# Tuning a minibinder against a bacterial pleckstrin homology domain protein

The target, a pleckstrin homology domain-containing protein from Peptostreptococcaceae (possibly a single domain of it): MFGFGKRKSKEVVPVGLKDLNKKEIEIHNLLQEKVKDYLLDDEAVYQEGRLMKTSYFATNKRIITIFAASNKLRGVQVNSYYYSNMVGVKYNEGLSKKLNYDIITIDLKGTIEKLTIQLPAEVTREMYKTISEYISVNNI

The starting binder, 67 residues long: SEAEELIEKALEIKEQIKERGEIVTWLLEIKVKIEEVEENPDDEENLEELEFIIDGLQQVLDVAKSQ

The predicted pose of the binder on its target:
């Protein structure tokens, strides 16, 4: 849930993004509008974040990832990971004091593959709660 | 060179993560950053970004190994 309008002059940016990439922030803002093209009618985004060139959107149904290396937004790669296909979620606090990024690891149905998400700790923690809530509904 | 060493590190860690079955969206980013470093190997900002990605992926790999 990012701010809207000009009054957010003291917006806080994750350290890795702030130091390296005004363009990455701009791209994420554009992807916040673009992700709406992929949302279902009754779908809403609860948390969002970006690390490097990938933006993450946690909705009431899935995790959507969009890989976009430039603000032209042509040829983006969009992936969907539905909560109904997740069987477990694990949270690890990041090992680096410098990065302050935490890690979510998700077990998926029908494969040994695991989805791994790494974002600033505050966003990652809120995403973990969303994933956990929707996994519990689907797996009880 | 420094660029070549970082690229070799990036490719090694990418492969180890894939061998363990991890779906880490940063793997797409690391490919793009490797290409940017190859195009301009003296760009200090590109090297710093590649090193940042390597460090993040190493953290993911370390977590996976501890499980």
């Amino acid at each position: 849930m990012f701010g809207f309008g000009k009054r957010k002059s003291k917006e806080v940016v994750p350290v890795g993004l702030k130091d390296l990439n005004k363009k990455e922030i701009e791209i994420h803002n554009l992807l916040q509008e673009k992700v709406k093209d992929y949302l279902l009618d009754d779908e809403a985004v609860y948390q969002e974040g970006r690390l490097m060139k990938t933006s993450y959107f946690a909705t009431n149904k899935r995790i959507i990832t969009i890989f976009a290396a430039s603000n032209k937004l042509r040829g983006v790669q969009v992936n969907s990971y539905y909560y109904s296909n997740m069987v477990g979620v694990k949270y690890n606090e990041g090992l680096s004091k410098k990065l302050n990024y935490d890690i979510i690891t998700i077990d998926l149905k029908g494969t040994i593959e695991k989805l791994t998400i790494q974002l600033p700790a505050e966003v990652t923690r809120e995403m973990y709660k969303t994933i956990s809530e929707y996994i519990s509904v689907n797996n009880i | 060179s420094e660029a070549e060493e970082l690229i070799e590190k990036a490719l090694e860690i990418k492969e180890q993560i894939k061998e363990r079955g991890e779906i880490v969206t940063w793997l797409l980013e690391i490919k793009v950053k490797i290409e940017e470093v190859e195009e301009n190997p003296d760009d200090e900002e590109n090297l710093e970004e590649l090193e940042f990605i390597i460090d993040g992926l190493q953290q993911v790999l370390d977590v996976a190994k501890s499980q």

The site consists mostly of β-strands, with some adjoining loops. The binder meets it with helices 2 and 3 and the loop before helix 2. All structures and outcomes here are computed, not measured, so real binding may differ.

Each step swaps binder residues in the parent, the best design so far.

## Step 1

Problem: Binder W26, in helix 2, rests against target L51. Indicate whether W26F raises, lowers or preserves predicted binding.

Solution: Lowers it, so W26 stays. No reliable complex emerges; the smaller ring may fill this space less well.

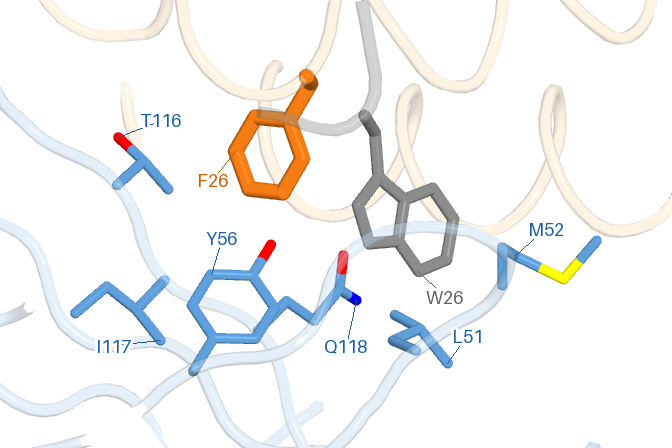
W26F overlaid on the parent's pose near target L51 and Q118, with the old side chain gray, the new one orange and target residues blue. Here and below, any dashes link polar atoms that lie close in one sampled model; only those that persist from model to model count as bonds in the text.

## Step 2

Problem: Binder E49, in helix 3, hydrogen-bonds to target N21. Does E49L weaken or strengthen modelled binding?

Solution: Weakens it, and E49 remains. The binder's placement becomes uncertain, perhaps because leucine cannot supply that hydrogen bond.

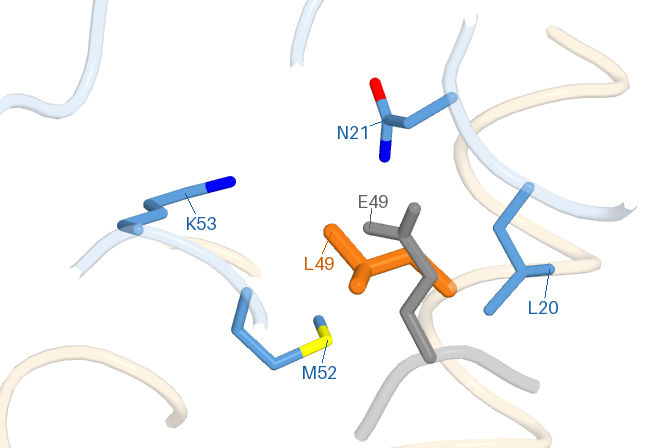
E49L overlaid on the parent's pose near target N21 and M52.

## Step 3

Problem: In helix 3, D55 has no lasting target contact and G56 only grazes target Q118. D55A/G56L: keep or toss?

Solution: Keep; predicted binding improves, making this the parent. A55 meets target L99, while L56 nestles among target L51, L99, Y101 and Q118, its backbone hydrogen-bonding to Q118. Filling a hydrophobic gap and steadying the helix probably help, though neither swap is tested alone.

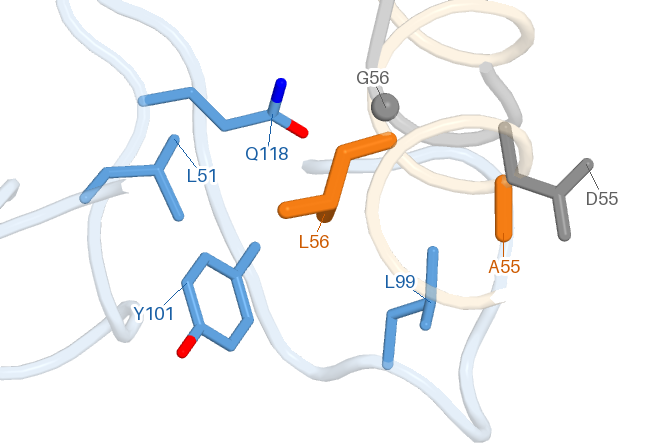
D55A/G56L beside target L51, L99, Y101 and Q118.

## Step 4

Problem: V60, in helix 3, touches target I103. True or false: V60K is predicted to bind less tightly than the parent.

Solution: True, so V60 stays. The variant cannot be placed with confidence; lysine's charge likely suits this nonpolar spot poorly.

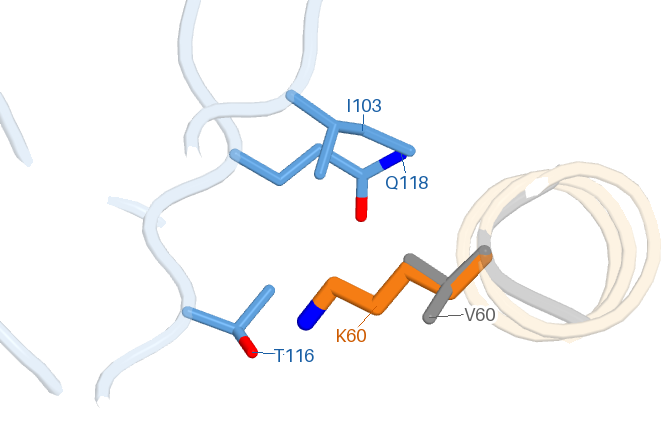
V60K near target I103, T116 and Q118.

## Step 5

Problem: L28, in helix 2, leans on target F67, and binder L56 contacts target L51, L99, Y101 and Q118. Is L28Y/L56R an upgrade?

Solution: No, a large predicted downgrade, and both are dropped. No dependable pose results. Burying arginine in a hydrophobic patch is a plausible cause, but tyrosine may contribute.

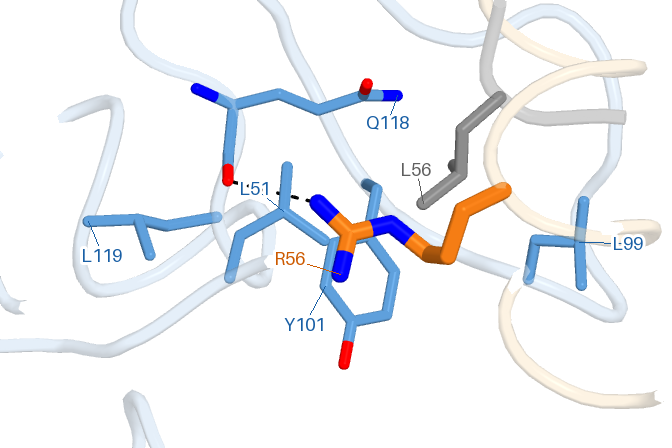
L56R among target L51, L99, Y101 and Q118.

## Step 6

Problem: T25, at the start of helix 2, just brushes target Y56, L115 and T116. Verdict on T25P?

Solution: Strongly beneficial in the prediction; this becomes the parent. P25 fits against target Y56, T65 and L115, and the preceding binder loop gains hydrogen bonds to target K114 and T116. Proline is well tolerated at a helix's start, and its rigid ring may both fill the site and brace the loop.

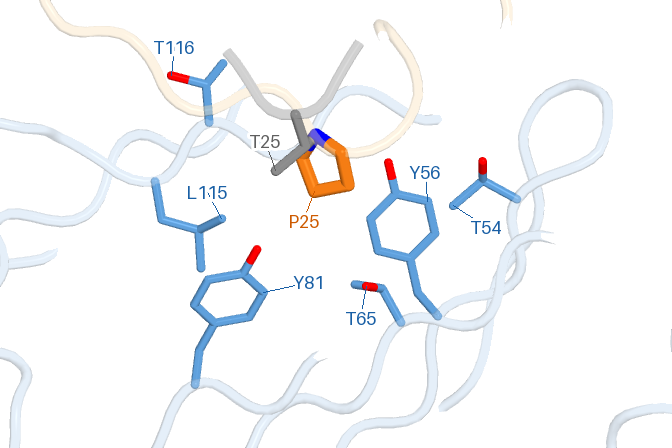
T25P beside target Y56, T65 and L115.

## Step 7

Problem: Binder P25 contacts target Y56, T65 and L115. Indicate whether P25L raises, lowers or preserves expected binding.

Solution: Lowers it sharply, so P25 stays. Leucine retains only target L115, and loop hydrogen bonds gained in step 6 disappear. Proline's shape and rigidity seem to matter more than hydrophobicity alone.

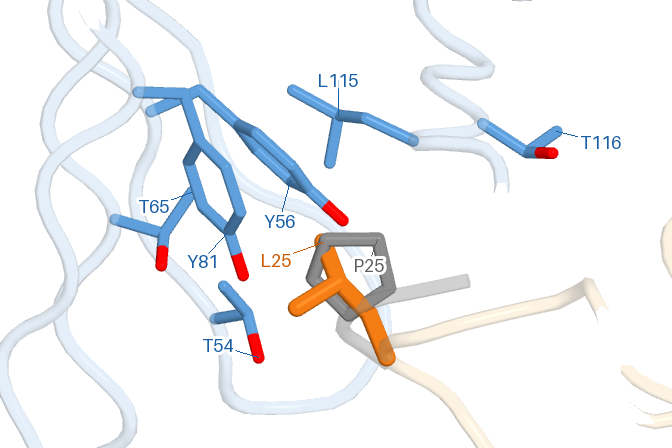
P25L near target Y56, T65 and L115.

## Step 8

Problem: Q67, the binder's last residue, hydrogen-bonds to target N92. Does Q67Y weaken or strengthen predicted binding?

Solution: Weakens it, and Q67 remains. Tyrosine lies against target K90 and T105, which apparently does not repay the lost hydrogen bond.

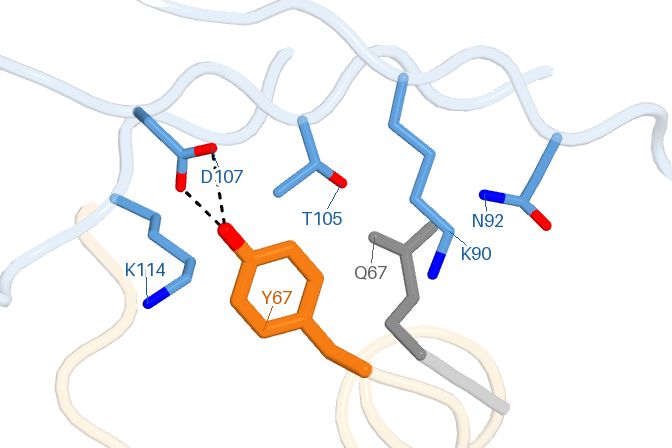
Q67Y near target K90, N92 and T105.

## Step 9

Problem: F52, in helix 3, sits against target L99 and Y101. F52L: keep or toss?

Solution: Toss; computed binding worsens. Leucine touches target M52 instead, and binder W26 and E29 lose hydrogen bonds to target Q118 and T54, respectively. The phenyl ring may help seat both helices.

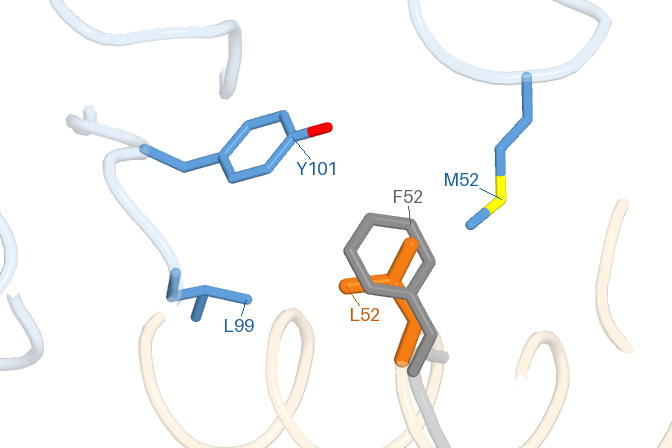
F52L with target M52, L99 and Y101.

## Step 10

Problem: A55, within helix 3, lightly touches target L99. True or false: A55P is expected to bind less tightly than the parent.

Solution: True, and by a wide margin, so A55 stays. Proline contacts target L99, but the distant binder residues G21 and E22 lose their hydrogen bonds to the target. A mid-helix proline probably distorts the backbone and shifts the interface.

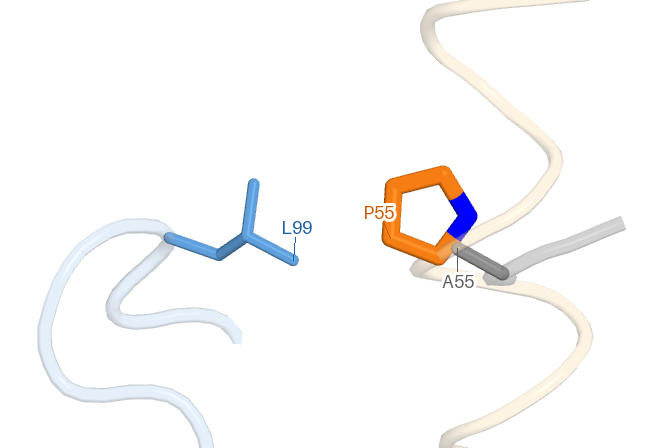
A55P beside target L99.

## Step 11

Problem: Q59, in helix 3, touches target L99, Y101 and I103, and hydrogen-bonds to target Q118 and the Y101 backbone. Is Q59W an upgrade?

Solution: No, a predicted downgrade; Q59 remains. Tryptophan contacts target G94, L95 and I103 and keeps the backbone bond, but loses the one to Q118. Glutamine's slim amide likely bridges these polar partners better.

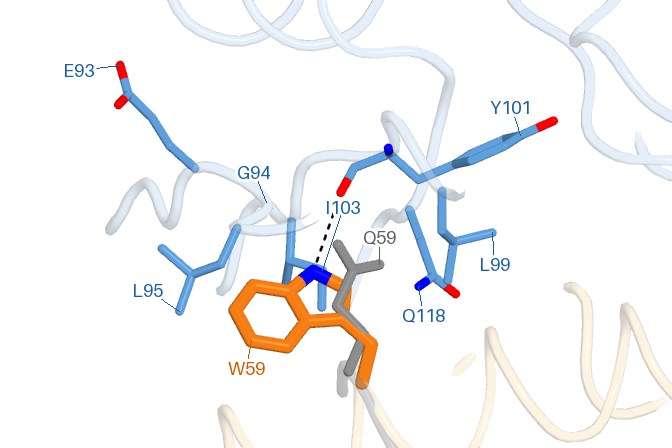
Q59W among target G94, L95, Y101, I103 and Q118.

## Step 12

Problem: E29, in helix 2, lies against target M52, K53 and F67, hydrogen-bonding to the target's K53 and T54 backbone and T54 side chain. D62, in helix 3, has no stable target partner. Verdict on E29L/D62I?

Solution: Detrimental as modelled, so the parent stands. L29 keeps target M52 and K53 but makes no hydrogen bonds, while I62 reaches target L95. Losing glutamate's polar network is a likely cost, although the swaps are not separated.

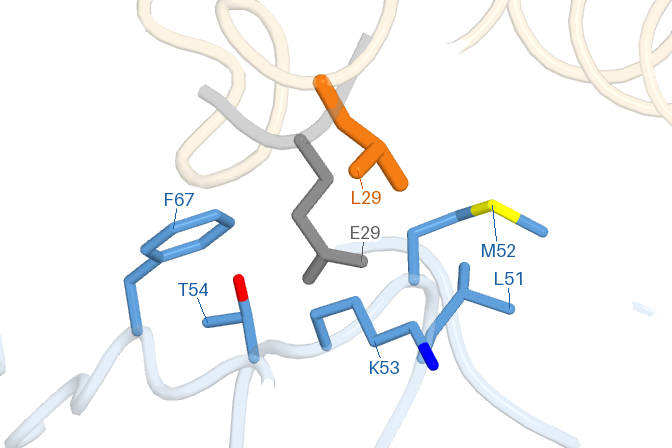
E29L near target M52, K53, T54 and F67.

## Step 13

Problem: Binder D62 makes no consistent target contact. Indicate whether D62W raises, lowers or preserves predicted binding.

Solution: Lowers it, so D62 stays. Tryptophan reaches target L95, while binder Q59 loses touch with target L99. These contacts do not clearly explain the decline.

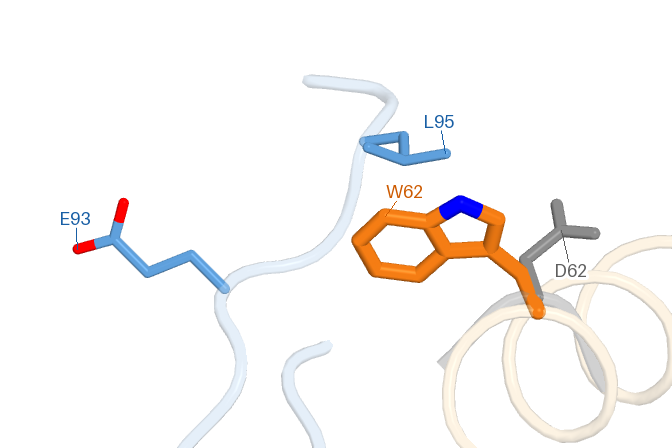
D62W near target E93 and L95.

## Step 14

Problem: Binder W26 now touches target L51 and M52 and hydrogen-bonds to target Q118. Binder L56 sits among target L51, L99, Y101 and Q118. Does W26E/L56M weaken or strengthen modelled binding?

Solution: Weakens it, and both are dropped. Methionine reproduces leucine's contacts, whereas E26 keeps only target L51. Together with step 1, this suggests that losing tryptophan is costly, though methionine may share the blame.

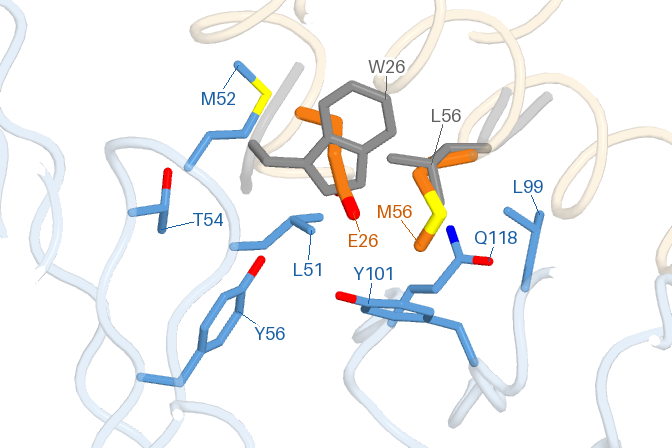
W26E/L56M with target L51, M52, L99, Y101 and Q118.

## Step 15

Problem: Binder V60 still rests on target I103. V60N: keep or toss?

Solution: Toss; expected binding worsens. Asparagine keeps that contact, but the binder's loop loses hydrogen bonds to target K114 and T116. As with lysine, a polar group seems ill suited here.

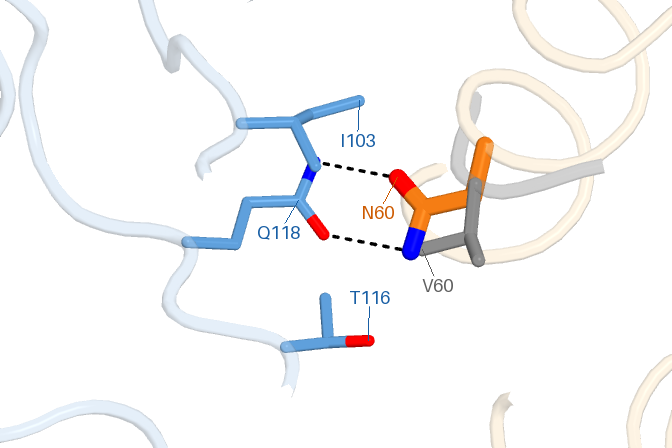
V60N near target I103, T116 and Q118.

## Step 16

Problem: Binder F52 contacts target L99 and Y101. True or false: F52Y is predicted to bind less tightly than the parent.

Solution: True, so F52 stays. Tyrosine touches target L99 and hydrogen-bonds to target Y101, but binder Q59 stops packing against both, and binder E36 loses its salt bridge to target K53. Accommodating the hydroxyl may cost more than its bond returns.

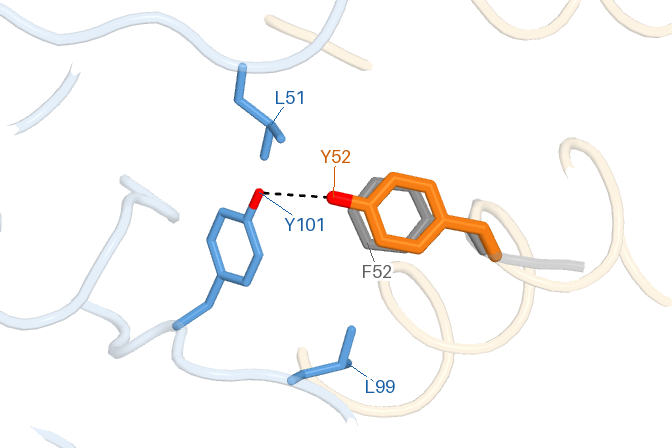
F52Y beside target L51, L99 and Y101.

## Step 17

Problem: D43, in the loop between helices 2 and 3, has no persistent target contact. Is D43S an upgrade?

Solution: Yes, a predicted upgrade, and it is kept. Serine has no persistent contact either, so the interface does not explain the gain. Altered loop conformation or charge is a possibility.

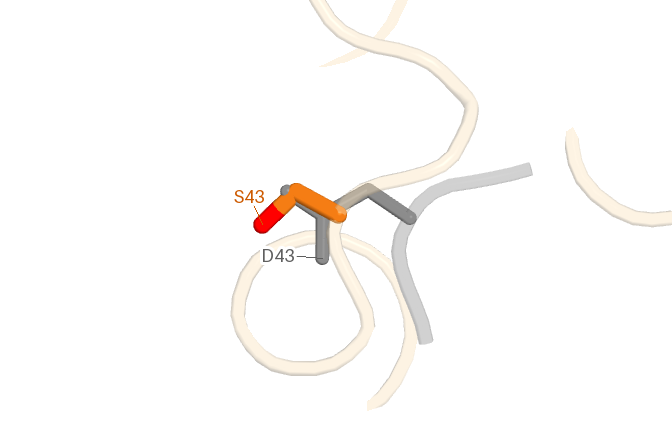
D43S, with no target residue close enough to draw.

## What the target wants

The best design carries T25P/D43S/D55A/G56L. Its interface is confidently modelled, and it is predicted to bind far better than the starting binder.

Final sequence: SEAEELIEKALEIKEQIKERGEIVPWLLEIKVKIEEVEENPDSEENLEELEFIIALLQQVLDVAKSQ

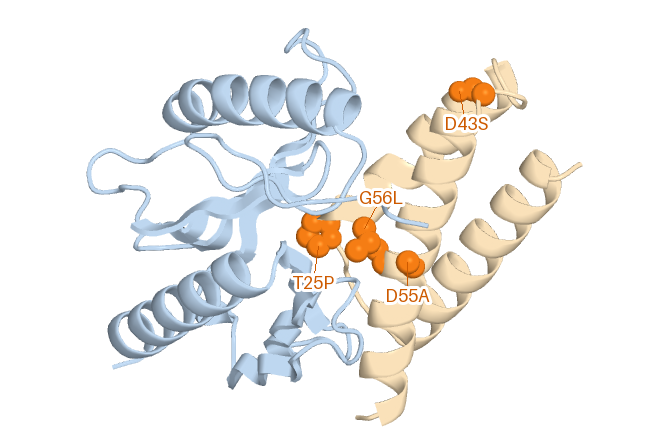
The final complex, with the target pale blue, the binder pale orange and side chains that differ from the start as orange spheres.

The predictions favor a binder whose loop at 21–23 hydrogen-bonds along target K114 and T116, followed by proline at 25 against target Y56, T65 and L115. In helix 2, they favor tryptophan at 26 for target L51, M52 and Q118, and probably glutamate at 29 for hydrogen bonds to target K53 and T54.

In helix 3, they favor phenylalanine at 52 and the A55/L56 pair over the hydrophobic patch around target L99, with nonpolar valine at 60 against target I103. Glutamines at 59 and 67 supply hydrogen bonds to target Y101, Q118 and N92.

They disfavor proline in the middle of helix 3, polar or charged residues at 60, leucine at 25 or 49, and probably arginine at 56. Bulky aromatics at 59, 62 or 67 are also best avoided: each finds new contacts, yet lowers predicted binding.